Interviewer: The target is a cupin domain-containing protein from a Euryarchaeota archaeon: MGAIVRNLPEEPWEKGIGPGIVDKKIMGPNDSNFMLMGLAKMEPGVKSPPHRHRYTQVFYFVDGKGQVVVDGEKHEVGPGSVVRFVHAEEHTVINPGPGPLTLIEVRVLPRGQTVWE

The starting antibody Fv, numbered sequentially along each chain, is: VH: QVQLVQSGAEVKKPGASVKLSCKASGYNITKYPIHWVRQAPGQSLEWLGWIDFEDGETQYSQKFQDRVTITRDTSARTSYMELSSLRSGDTAVYFCARGFGYGEFSFFDYWGKGTLVTVSS VL: DIQMTQSPDSLAVSLGERATINCKSSQSLLDLWYLIELLAWYQQKPGQPPKVLIYWGSSRYSGVPDRFSASGSGTDFTLTISSLQAADVAVYYCHQSFKEPYTFGQGTKVEIK

Modelled complex:
Amino acid sequence: MGAIVRNLPEEPWEKGIGPGIVDKKIMGPNDSNFMLMGLAKMEPGVKSPPHRHRYTQVFYFVDGKGQVVVDGEKHEVGPGSVVRFVHAEEHTVINPGPGPLTLIEVRVLPRGQTVWE
Amino acid sequence: QVQLVQSGAEVKKPGASVKLSCKASGYNITKYPIHWVRQAPGQSLEWLGWIDFEDGETQYSQKFQDRVTITRDTSARTSYMELSSLRSGDTAVYFCARGFGYGEFSFFDYWGKGTLVTVSS
Amino acid sequence: DIQMTQSPDSLAVSLGERATINCKSSQSLLDLWYLIELLAWYQQKPGQPPKVLIYWGSSRYSGVPDRFSASGSGTDFTLTISSLQAADVAVYYCHQSFKEPYTFGQGTKVEIK
């Protein structure tokens, strides 16, 4: 069987990691041993908890305007903005509103199959 | 800012029921579940269950499922925990706590001061 | 149920010295989607409710001094107080939220030597 085609707007949102955050899995743990990919949406006024991790992560912003704080340094983001984390940078995503903030998240697993000890 | 105010101490006999309250203020209660956790004297913490203010969905520790009921009154911003068929082993301080996320992502960022329940014959 | 075992049960450390508390879970606490450890650390002083120090394995909660840090993965976790202060005398608990019922370690009492 060849390519899989999905229309994400037709699929339900799932509860994300915290209040006001929802997501849709594009590439889940059962789809790949080397990457995870999702679409995330943050409601107006939502701030994600500060978080750091050792795996590489990329955000690609699809819609809305917001802020990413990286190791305490604030950056404005909007459609087409890219943020890449490769050194366990502490980061927070902030949606000041007035509309939703939507982004693609990619999480890169080391060497394909086993991510962590 | 965020406060969880719990009802006062209770003294009960074995076989009775107790209903405790936890009033939440200072945040949007529909976004954060309330968890109930107890601590017997000199012992560790024991999770009883949680409730979502928005839809009233609950989950209970299987150990307590037959005896615990968690409810809410959204307009009063209050969660209630009722424990029935009390026994001396139920003597503990009962805390309510705000969960940050749902399910497995939860951690308890704000706690009530606790309500002492004493069960004695 | 997931068992959470702390070591030591009690610990006496000189003021300004490092305190290390270990926590072991009976199974992995790693969430495979968010790639986070579903483990938190709490501090409890006599007569008070617990206070969260660390969430999701290693993230320091707002207002927690940077002398508190945490690490570990899978089943083995560590809370470190890099320079013990008098205010840090308390009981410390690890806690898993990976699987219901959510469970706590038995606690580690930290005292000044």
């Amino acid at each position: 069987m060849g390519a899989i085609v999905r229309n994400l707007p037709e699929e339900p949102w799932e509860k994300g990691i915290g209040p006001g955050i929802v997501d849709k899995k594009i590439m889940g743990p059962n789809d790949s041993n080397f990457m995870l990919m999702g679409l995330a949406k943050m409601e107006p006024g939502v701030k994600s908890p500060p978080h750091r991790h050792r795996y590489t992560q990329v955000f690609y912003f699809v819609d809305g305007k917001g802020q990413v704080v990286v190791d305490g340094e604030k950056h404005e983001v909007g459609p087409g903005s890219v943020v890449r984390f490769v050194h366990a940078e502490e980061h927070t995503v902030i949606n000041p509103g007035p509309g939703p903030l939507t982004l693609i998240e990619v999480r890169v697993l080391p060497r394909g199959q086993t991510v962590w000890e | 800012q965020v406060q969880l105010v719990q009802s006062g101490a209770e003294v009960k006999k074995p076989g009775a029921s107790v209903k405790l309250s936890c009033k939440a203020s200072g945040y949007n209660i529909t976004k954060y579940p309330i968890h109930w956790v107890r601590q017997a004297p000199g012992q560790s913490l024991e999770w009883l269950g949680w409730i979502d203010f928005e839809d009233g969905e609950t989950q209970y520790s299987q150990k307590f499922q037959d005896r615990v009921t968690i409810t809410r009154d959204t307009s009063a911003r209050t969660s209630y925990m009722e424990l029935s068929s009390l026994r001396s082993g139920d003597t503990a301080v009962y805390f309510c706590a705000r969960g940050f996320g749902y399910g497995e992502f939860s951690f308890f960022d704000y706690w009530g001061k606790g309500t002492l329940v004493t069960v004695s014959s | 149920d997931i068992q959470m075992t702390q070591s030591p049960d009690s610990l006496a450390v000189s003021l300004g010295e490092r305190a290390t508390i270990n926590c072991k879970s009976s199974q992995s606490l790693l969430d495979l989607w968010y790639l986070i450890e579903l483990l938190a650390w709490y501090q409890q002083k006599p007569g008070q409710p617990p206070k969260v120090l660390i969430y999701w394995g290693s993230s320091r909660y707002s207002g927690v001094p940077d002398r508190f840090s945490a690490s570990g993965s899978g089943t083995d976790f560590t809370l470190t107080i890099s320079s013990l202060q008098a205010a840090d005398v308390a009981v410390y608990y690890c806690h898993q939220s990976f699987k219901e019922p959510y469970t706590f370690g038995q606690g580690t009492k930290v005292e000044i030597k």

Designer: All structures and binding effects here are computed, not measured.

Interviewer: With H: and L: marking antibody chains and target residues unprefixed, what does H:p.Tyr32Phe/L:p.Leu35Glu/L:p.Ile36Leu do?

Designer: H:Tyr32 in CDR-H1 contacts Pro19, L:Leu35 lies against Leu36, Tyr55 and Leu109, and L:Ile36 meets His51. Predicted affinity is lower. H:Phe32 keeps Pro19 and L:Leu36 shifts to Ile17, but L:Glu35 retains only Tyr55, and neighbouring L:Tyr34 loses hydrogen bonds. Charge probably suits this hydrophobic patch poorly.

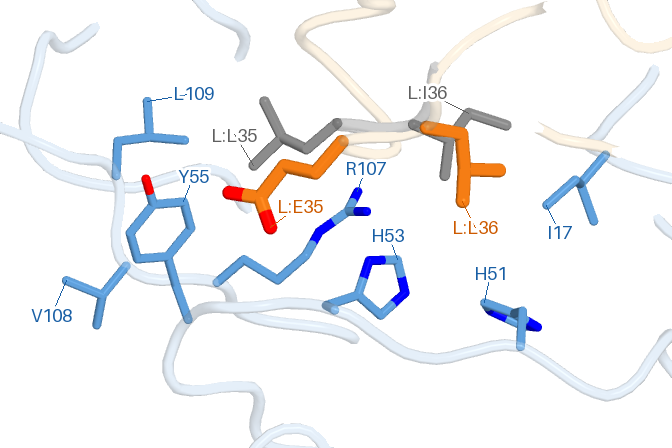
L:p.Leu35Glu/L:p.Ile36Leu near Ile17, His51, Tyr55 and Leu109, with old side chains gray, new ones orange and target residues blue. Each close-up shows one of several predicted models, with close polar atoms joined by dashes; the text goes by what most predictions agree on, which may be fewer bonds.

Interviewer: And H:p.Asp52Glu, in CDR-H2?

Designer: The aspartate only grazes Lys15. Predicted affinity is essentially unchanged, so the working design stays. The longer glutamate forms a salt bridge with Lys15, perhaps too exposed to water to add much.

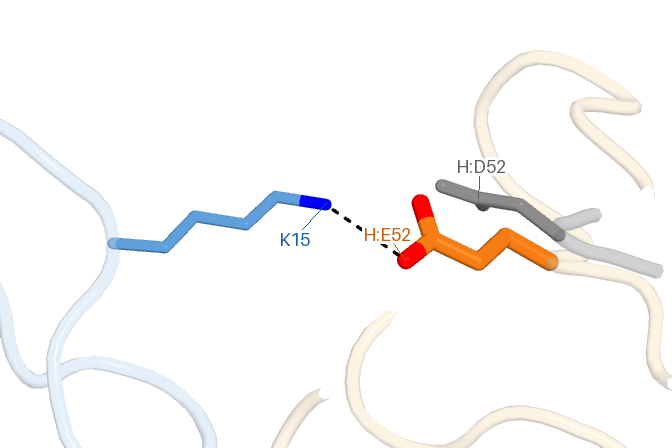
H:p.Asp52Glu beside Lys15.

Interviewer: What about H:p.Lys31Arg/L:p.Leu30Pro/L:p.Ile36Leu?

Designer: H:Lys31 pairs with Glu43, L:Leu30 in CDR-L1 has no lasting contact, and L:Ile36 meets His51. Predicted affinity is far lower, with no reliable binding arrangement. Proline might distort the loop, but the cause isn't isolated.

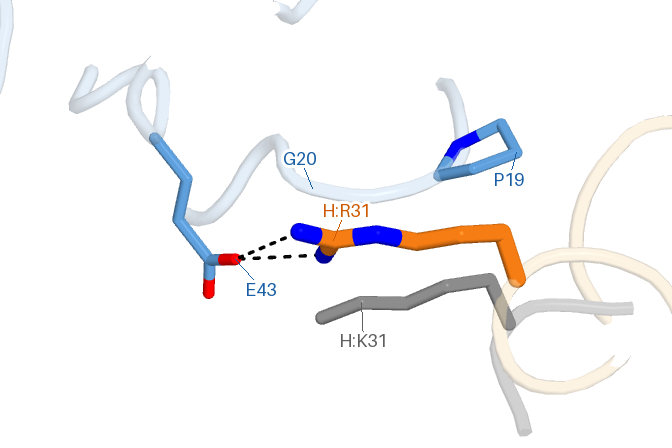
H:p.Lys31Arg near Pro19, Gly20 and Glu43.

Interviewer: How does H:p.Tyr102Lys/L:p.Leu32Tyr/L:p.Trp56Gly fare?

Designer: H:Tyr102 in CDR-H3 rests on Lys15, L:Leu32 on Pro29 and Trp116, and L:Trp56 on Ile17 and Pro49. The variant has much lower predicted affinity and no dependable placement. Removing tryptophan's broad surface or putting lysine beside Lys15 could each hurt.

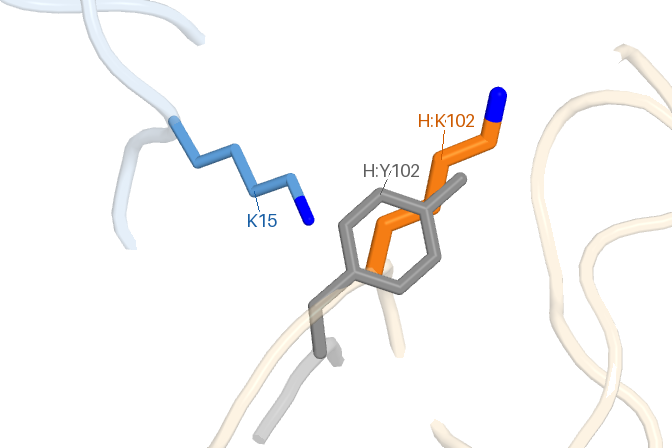
H:p.Tyr102Lys beside Lys15.

Interviewer: And H:p.Tyr32Phe/H:p.Tyr102Ser/L:p.Leu30Tyr?

Designer: The heavy-chain tyrosines contact Pro19 and Lys15 respectively, while L:Leu30 has no steady partner. Predicted affinity holds about level, and nothing is adopted. H:Phe32 preserves the Pro19 contact, H:Ser102 brushes Lys15, and L:Tyr30 skims Val115. The H:Tyr32 hydroxyl and H:Tyr102 ring both seem dispensable.

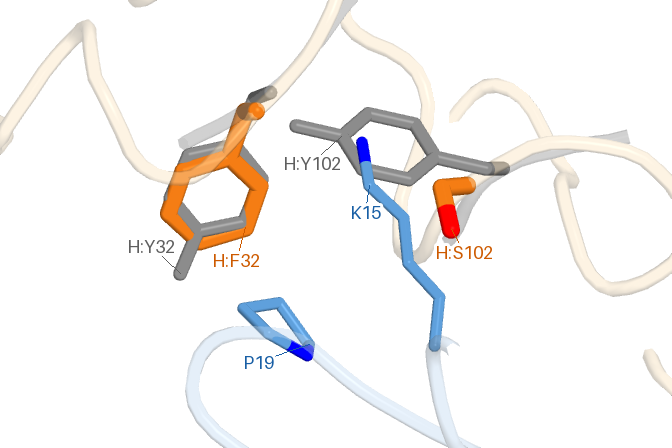
H:p.Tyr102Ser/H:p.Tyr32Phe with Lys15 and Pro19.

Interviewer: What happens with H:p.Phe105Met/L:p.Tyr34Asp/L:p.Leu35Asp?

Designer: H:Phe105 in CDR-H3 touches Ile17. L:Tyr34 contacts Gly16, Ile17 and Arg107 and hydrogen-bonds to Ile17, Asp23 and Tyr55, while L:Leu35 covers its hydrophobic patch. Predicted affinity is far lower, and no convincing complex emerges. The aspartates probably sacrifice packing and bring unwelcome charge near Asp23.

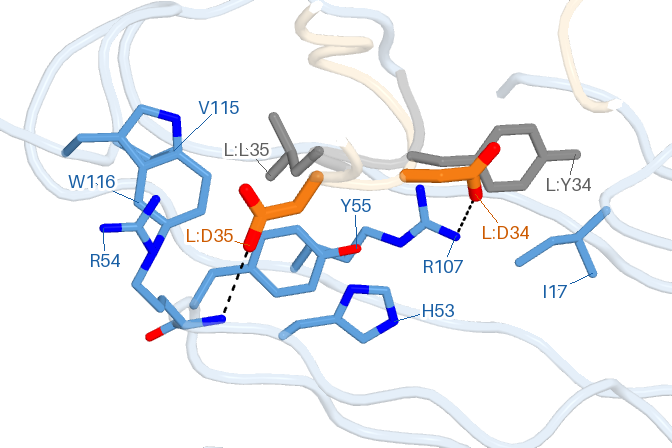
L:p.Tyr34Asp/L:p.Leu35Asp near Ile17, Tyr55, Arg107 and Trp116.

Interviewer: What about the framework mutation L:p.Tyr55Pro?

Designer: This tyrosine leans on Pro49 and hydrogen-bonds to the Pro50 backbone. Predicted affinity comes out lower. Proline sustains neither interaction, and a new bond from L:Ser59 to the Arg52 backbone apparently cannot compensate.

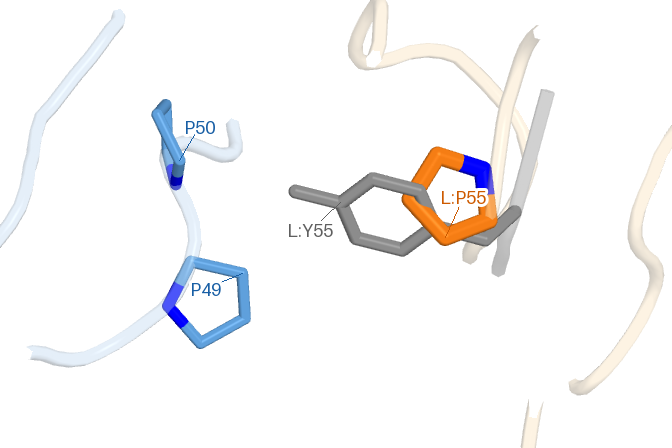
L:p.Tyr55Pro beside Pro49 and Pro50.

Interviewer: And L:p.Trp33Val?

Designer: The tryptophan spreads across Lys25, Gly28, Pro29, Leu36, Met37 and Gly38, and its backbone bonds to Arg107. Predicted affinity is much lower. Valine keeps only Lys25 and Pro29, and its neighbours lose contacts too. It is probably too small to fill this site.

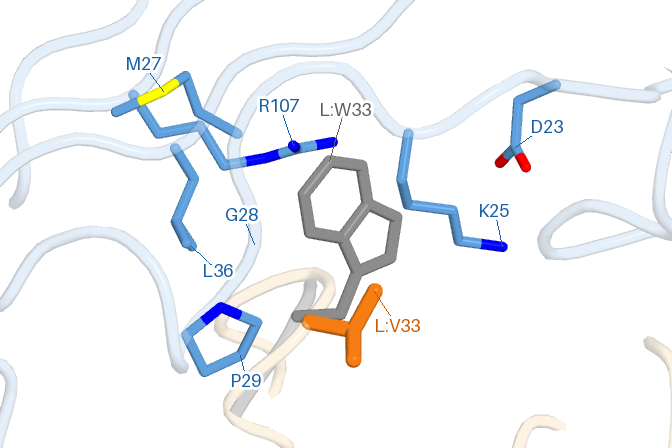
L:p.Trp33Val near Lys25, Pro29, Leu36 and Arg107.

Interviewer: What does L:p.Trp33Tyr do there?

Designer: It replaces the same broad contact, from Lys25 to Gly38. Predicted affinity is higher, making this the working design. Tyrosine still contacts Lys25, Leu36 and Met37, keeps the Arg107 bond, and adds hydrogen bonds to the Met37 and Gly38 backbone. The site seems to reward a ring whose hydroxyl can reach the strand. Elsewhere, H:Asp52 pairs with Lys15, while L:Tyr34 loses its bond to Ile17.

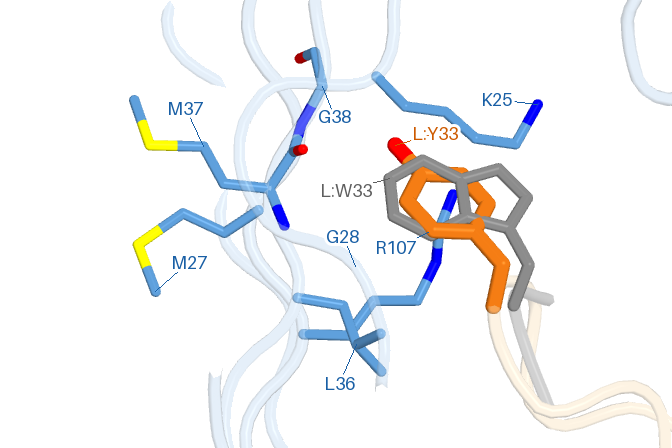
L:p.Trp33Tyr with Lys25, Leu36, Met37, Gly38 and Arg107.

Interviewer: How about H:p.Lys31Phe/H:p.Phe100Asn/H:p.Tyr102Gly?

Designer: H:Lys31 forms the Glu43 salt bridge, H:Phe100 contacts Pro19 and Pro49, and H:Tyr102 rests on Lys15. Together they give higher predicted affinity and are carried forward. H:Phe31 settles against Pro19, Gly20, Glu43 and Val46, H:Asn100 keeps Pro19, and H:Gly102 skims the loop from Lys15 to Gly18. Nonpolar packing may outweigh the lost salt bridge, though no single mutation can claim the gain.

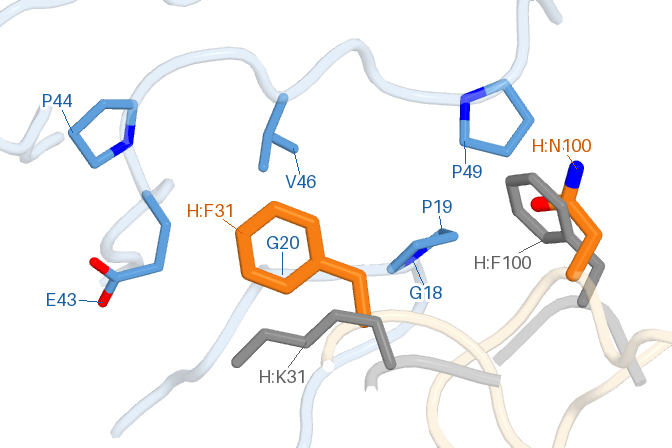
H:p.Lys31Phe/H:p.Phe100Asn near Pro19, Gly20, Glu43, Val46 and Pro49.

Interviewer: And H:p.Phe31Asp/H:p.Gly101Val/L:p.Phe98Tyr?

Designer: H:Phe31 has those contacts around Pro19, H:Gly101 lightly touches Ile17 through Pro19, and L:Phe98 in CDR-L3 makes no stable contact. Predicted affinity is lower. H:Asp31 merely brushes Pro19, H:Val101 grazes Gly16, and L:Tyr98 remains unengaged. Losing the ring's packing is a plausible cause.

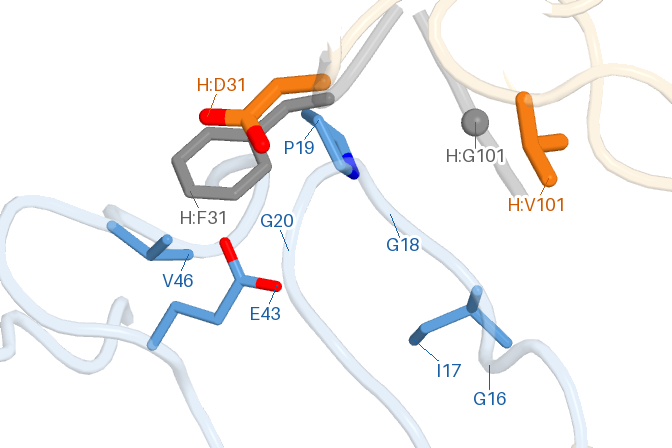
H:p.Phe31Asp/H:p.Gly101Val near Gly16, Pro19, Glu43 and Val46.

Interviewer: What does H:p.Phe31Asp do alone?

Designer: It removes only the ring against Pro19, Gly20, Glu43 and Val46. That suffices for lower predicted affinity. Aspartate hardly reaches Pro19 and Gly20, and Glu43 may repel it. This isolates a preference for phenylalanine over aspartate.

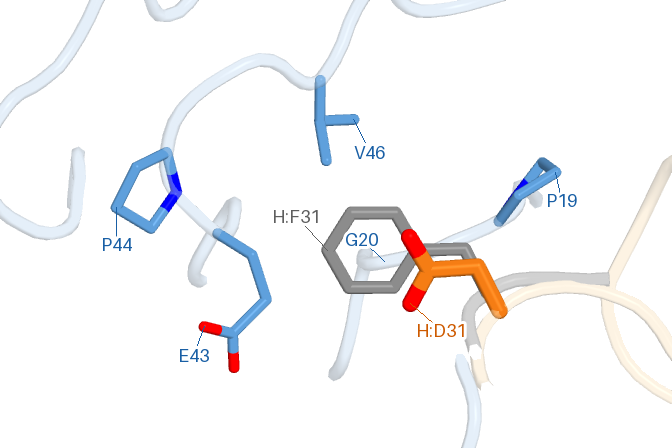
H:p.Phe31Asp near Pro19, Gly20, Glu43 and Val46.

Interviewer: And H:p.Gly103Ser, in CDR-H3?

Designer: The glycine has no persistent target contact. Predicted affinity hardly moves, so glycine stays. Serine just reaches Lys15, probably too lightly to matter.

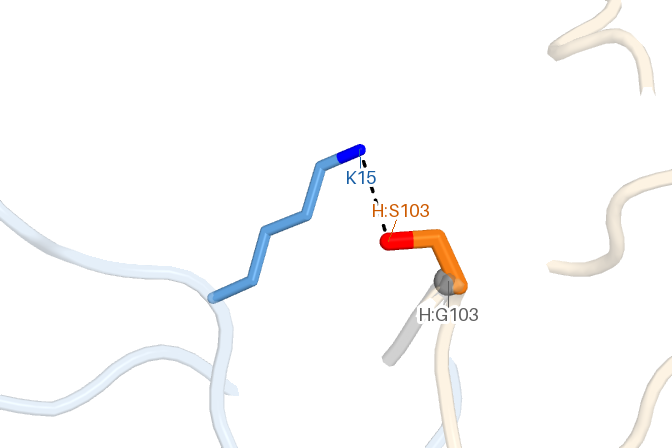
H:p.Gly103Ser near Lys15.

Interviewer: What comes of H:p.Pro33Ser/H:p.Phe105Tyr/L:p.Asp31His?

Designer: H:Pro33 in CDR-H1 and L:Asp31 in CDR-L1 lack steady partners, and H:Phe105 now only skims Gly16 and Ile17. Predicted affinity is higher, and all three join the working design. H:Tyr105 sits against Ile17, while the other two remain unengaged. H:Asp55 gains a salt bridge to Lys15, and L:Tyr34 a hydrogen bond to Lys25. The loops may settle better, but the contacts don't reveal which mutation is responsible.

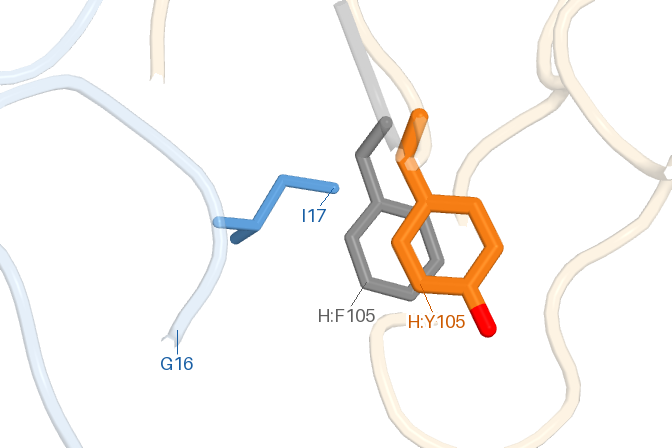
H:p.Phe105Tyr beside Gly16 and Ile17.

Interviewer: How does H:p.Tyr32Val/H:p.Asp55Trp/L:p.Tyr34Trp compare?

Designer: H:Tyr32 contacts Pro19, and H:Asp55 in CDR-H2 pairs with Lys15. L:Tyr34 rests on Gly16 and Ile17, bonding to Asp23, Lys25 and, through its backbone, Tyr55. Predicted affinity is far lower. H:Val32 keeps Pro19, but H:Trp55 scarcely meets Lys15, and L:Trp34 packs without those hydrogen bonds. Bulk seemingly cannot replace these polar interactions.

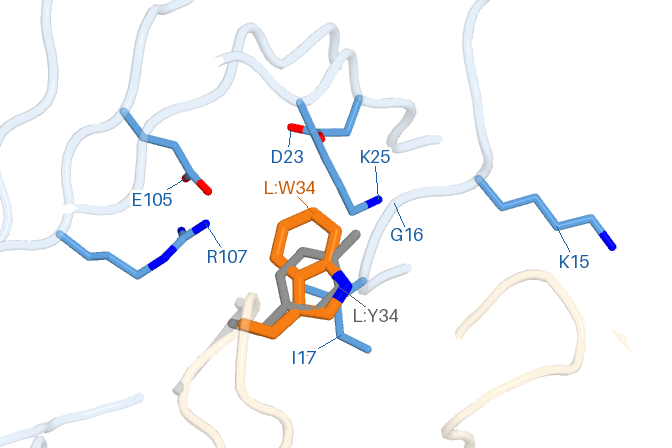
L:p.Tyr34Trp near Gly16, Ile17, Asp23, Lys25 and Arg107.

Interviewer: And H:p.Tyr32Ala/H:p.Glu57Asp/L:p.Tyr34His?

Designer: H:Tyr32 and L:Tyr34 start with those same contacts, and H:Glu57 in CDR-H2 pairs with Lys15. The result is much lower predicted affinity. H:Ala32 and H:Asp57 disengage, L:His34 keeps only Ile17, and the H:Asp55 salt bridge disappears. The shorter side chains probably cannot reach their partners.

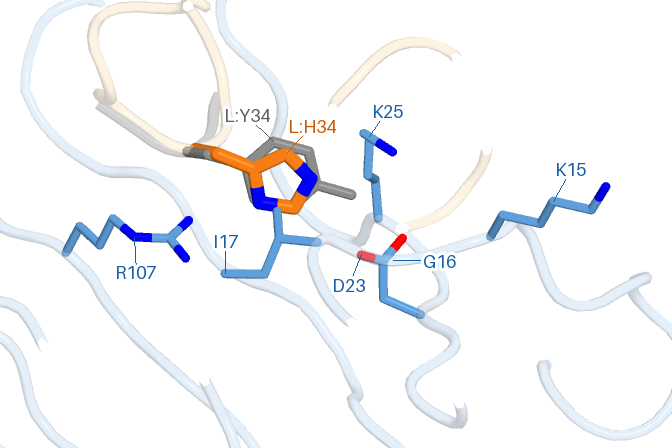
L:p.Tyr34His near Ile17, Asp23 and Lys25.

Interviewer: What about H:p.Phe31Lys/L:p.His31Asp/L:p.Tyr33Trp?

Designer: H:Phe31 lies against Pro19 and its neighbours, L:His31 has no steady partner, and L:Tyr33 bonds to the Met37 and Gly38 backbone. Restoring the starting residues gives far lower predicted affinity. H:Lys31 regains Glu43, L:Asp31 stays unengaged, and L:Trp33 bonds to Asp23 instead. The H:Asp55 salt bridge and the bond from L:Tyr34 to Lys25 vanish too. The loss fits the earlier preference for L:Tyr33, though all three may contribute.

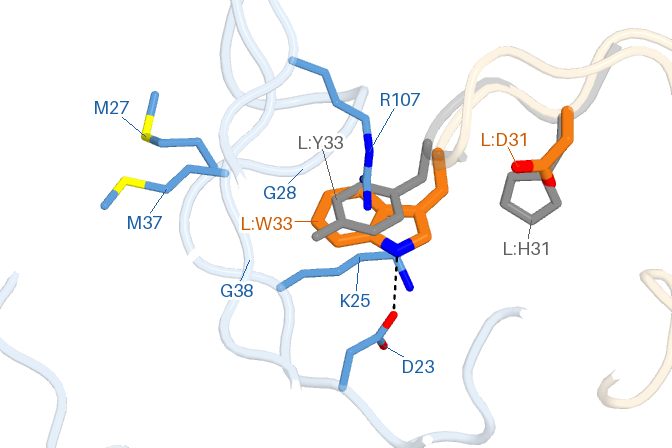
L:p.Tyr33Trp/L:p.His31Asp near Asp23, Lys25, Met37, Gly38 and Arg107.

Interviewer: Which design is best overall?

Designer: It carries H:p.Lys31Phe/H:p.Pro33Ser/H:p.Phe100Asn/H:p.Tyr102Gly/H:p.Phe105Tyr and L:p.Asp31His/L:p.Trp33Tyr. Its predicted affinity is far higher than the starting design's, and its interface is confidently modelled.

Its sequence is: VH: QVQLVQSGAEVKKPGASVKLSCKASGYNITFYSIHWVRQAPGQSLEWLGWIDFEDGETQYSQKFQDRVTITRDTSARTSYMELSSLRSGDTAVYFCARGNGGGEYSFFDYWGKGTLVTVSS VL: DIQMTQSPDSLAVSLGERATINCKSSQSLLHLYYLIELLAWYQQKPGQPPKVLIYWGSSRYSGVPDRFSASGSGTDFTLTISSLQAADVAVYYCHQSFKEPYTFGQGTKVEIK

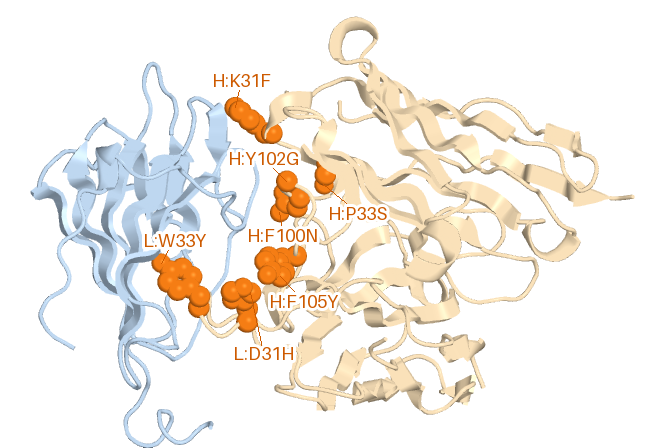
The final complex, with the target pale blue, the binder pale orange and side chains that differ from the start as orange spheres.

Interviewer: What does this target want from a binder?

Designer: The predictions favor tyrosines that both pack and hydrogen-bond: L:Tyr33 at Met37 and Gly38, L:Tyr34 at Asp23 and Lys25, and L:Tyr55 at Pro49 and Pro50. Around them they favor nonpolar surface, with L:Leu32 on Pro29 and Trp116, L:Leu35 on Leu36 and Leu109, and L:Trp56 on Ile17 and Pro49. On the heavy chain, rings at H:31, H:32 and H:105 cover Pro19 and Ile17, while acids at H:52, H:55 and H:57 pair with Lys15, although gaining a salt bridge need not help.

They argue against valine at L:33, proline at L:55 and aspartate at H:31, each tested alone. Replacing L:Tyr34 or putting an acid at L:35 also looks worth avoiding, though that evidence comes only from combined mutations.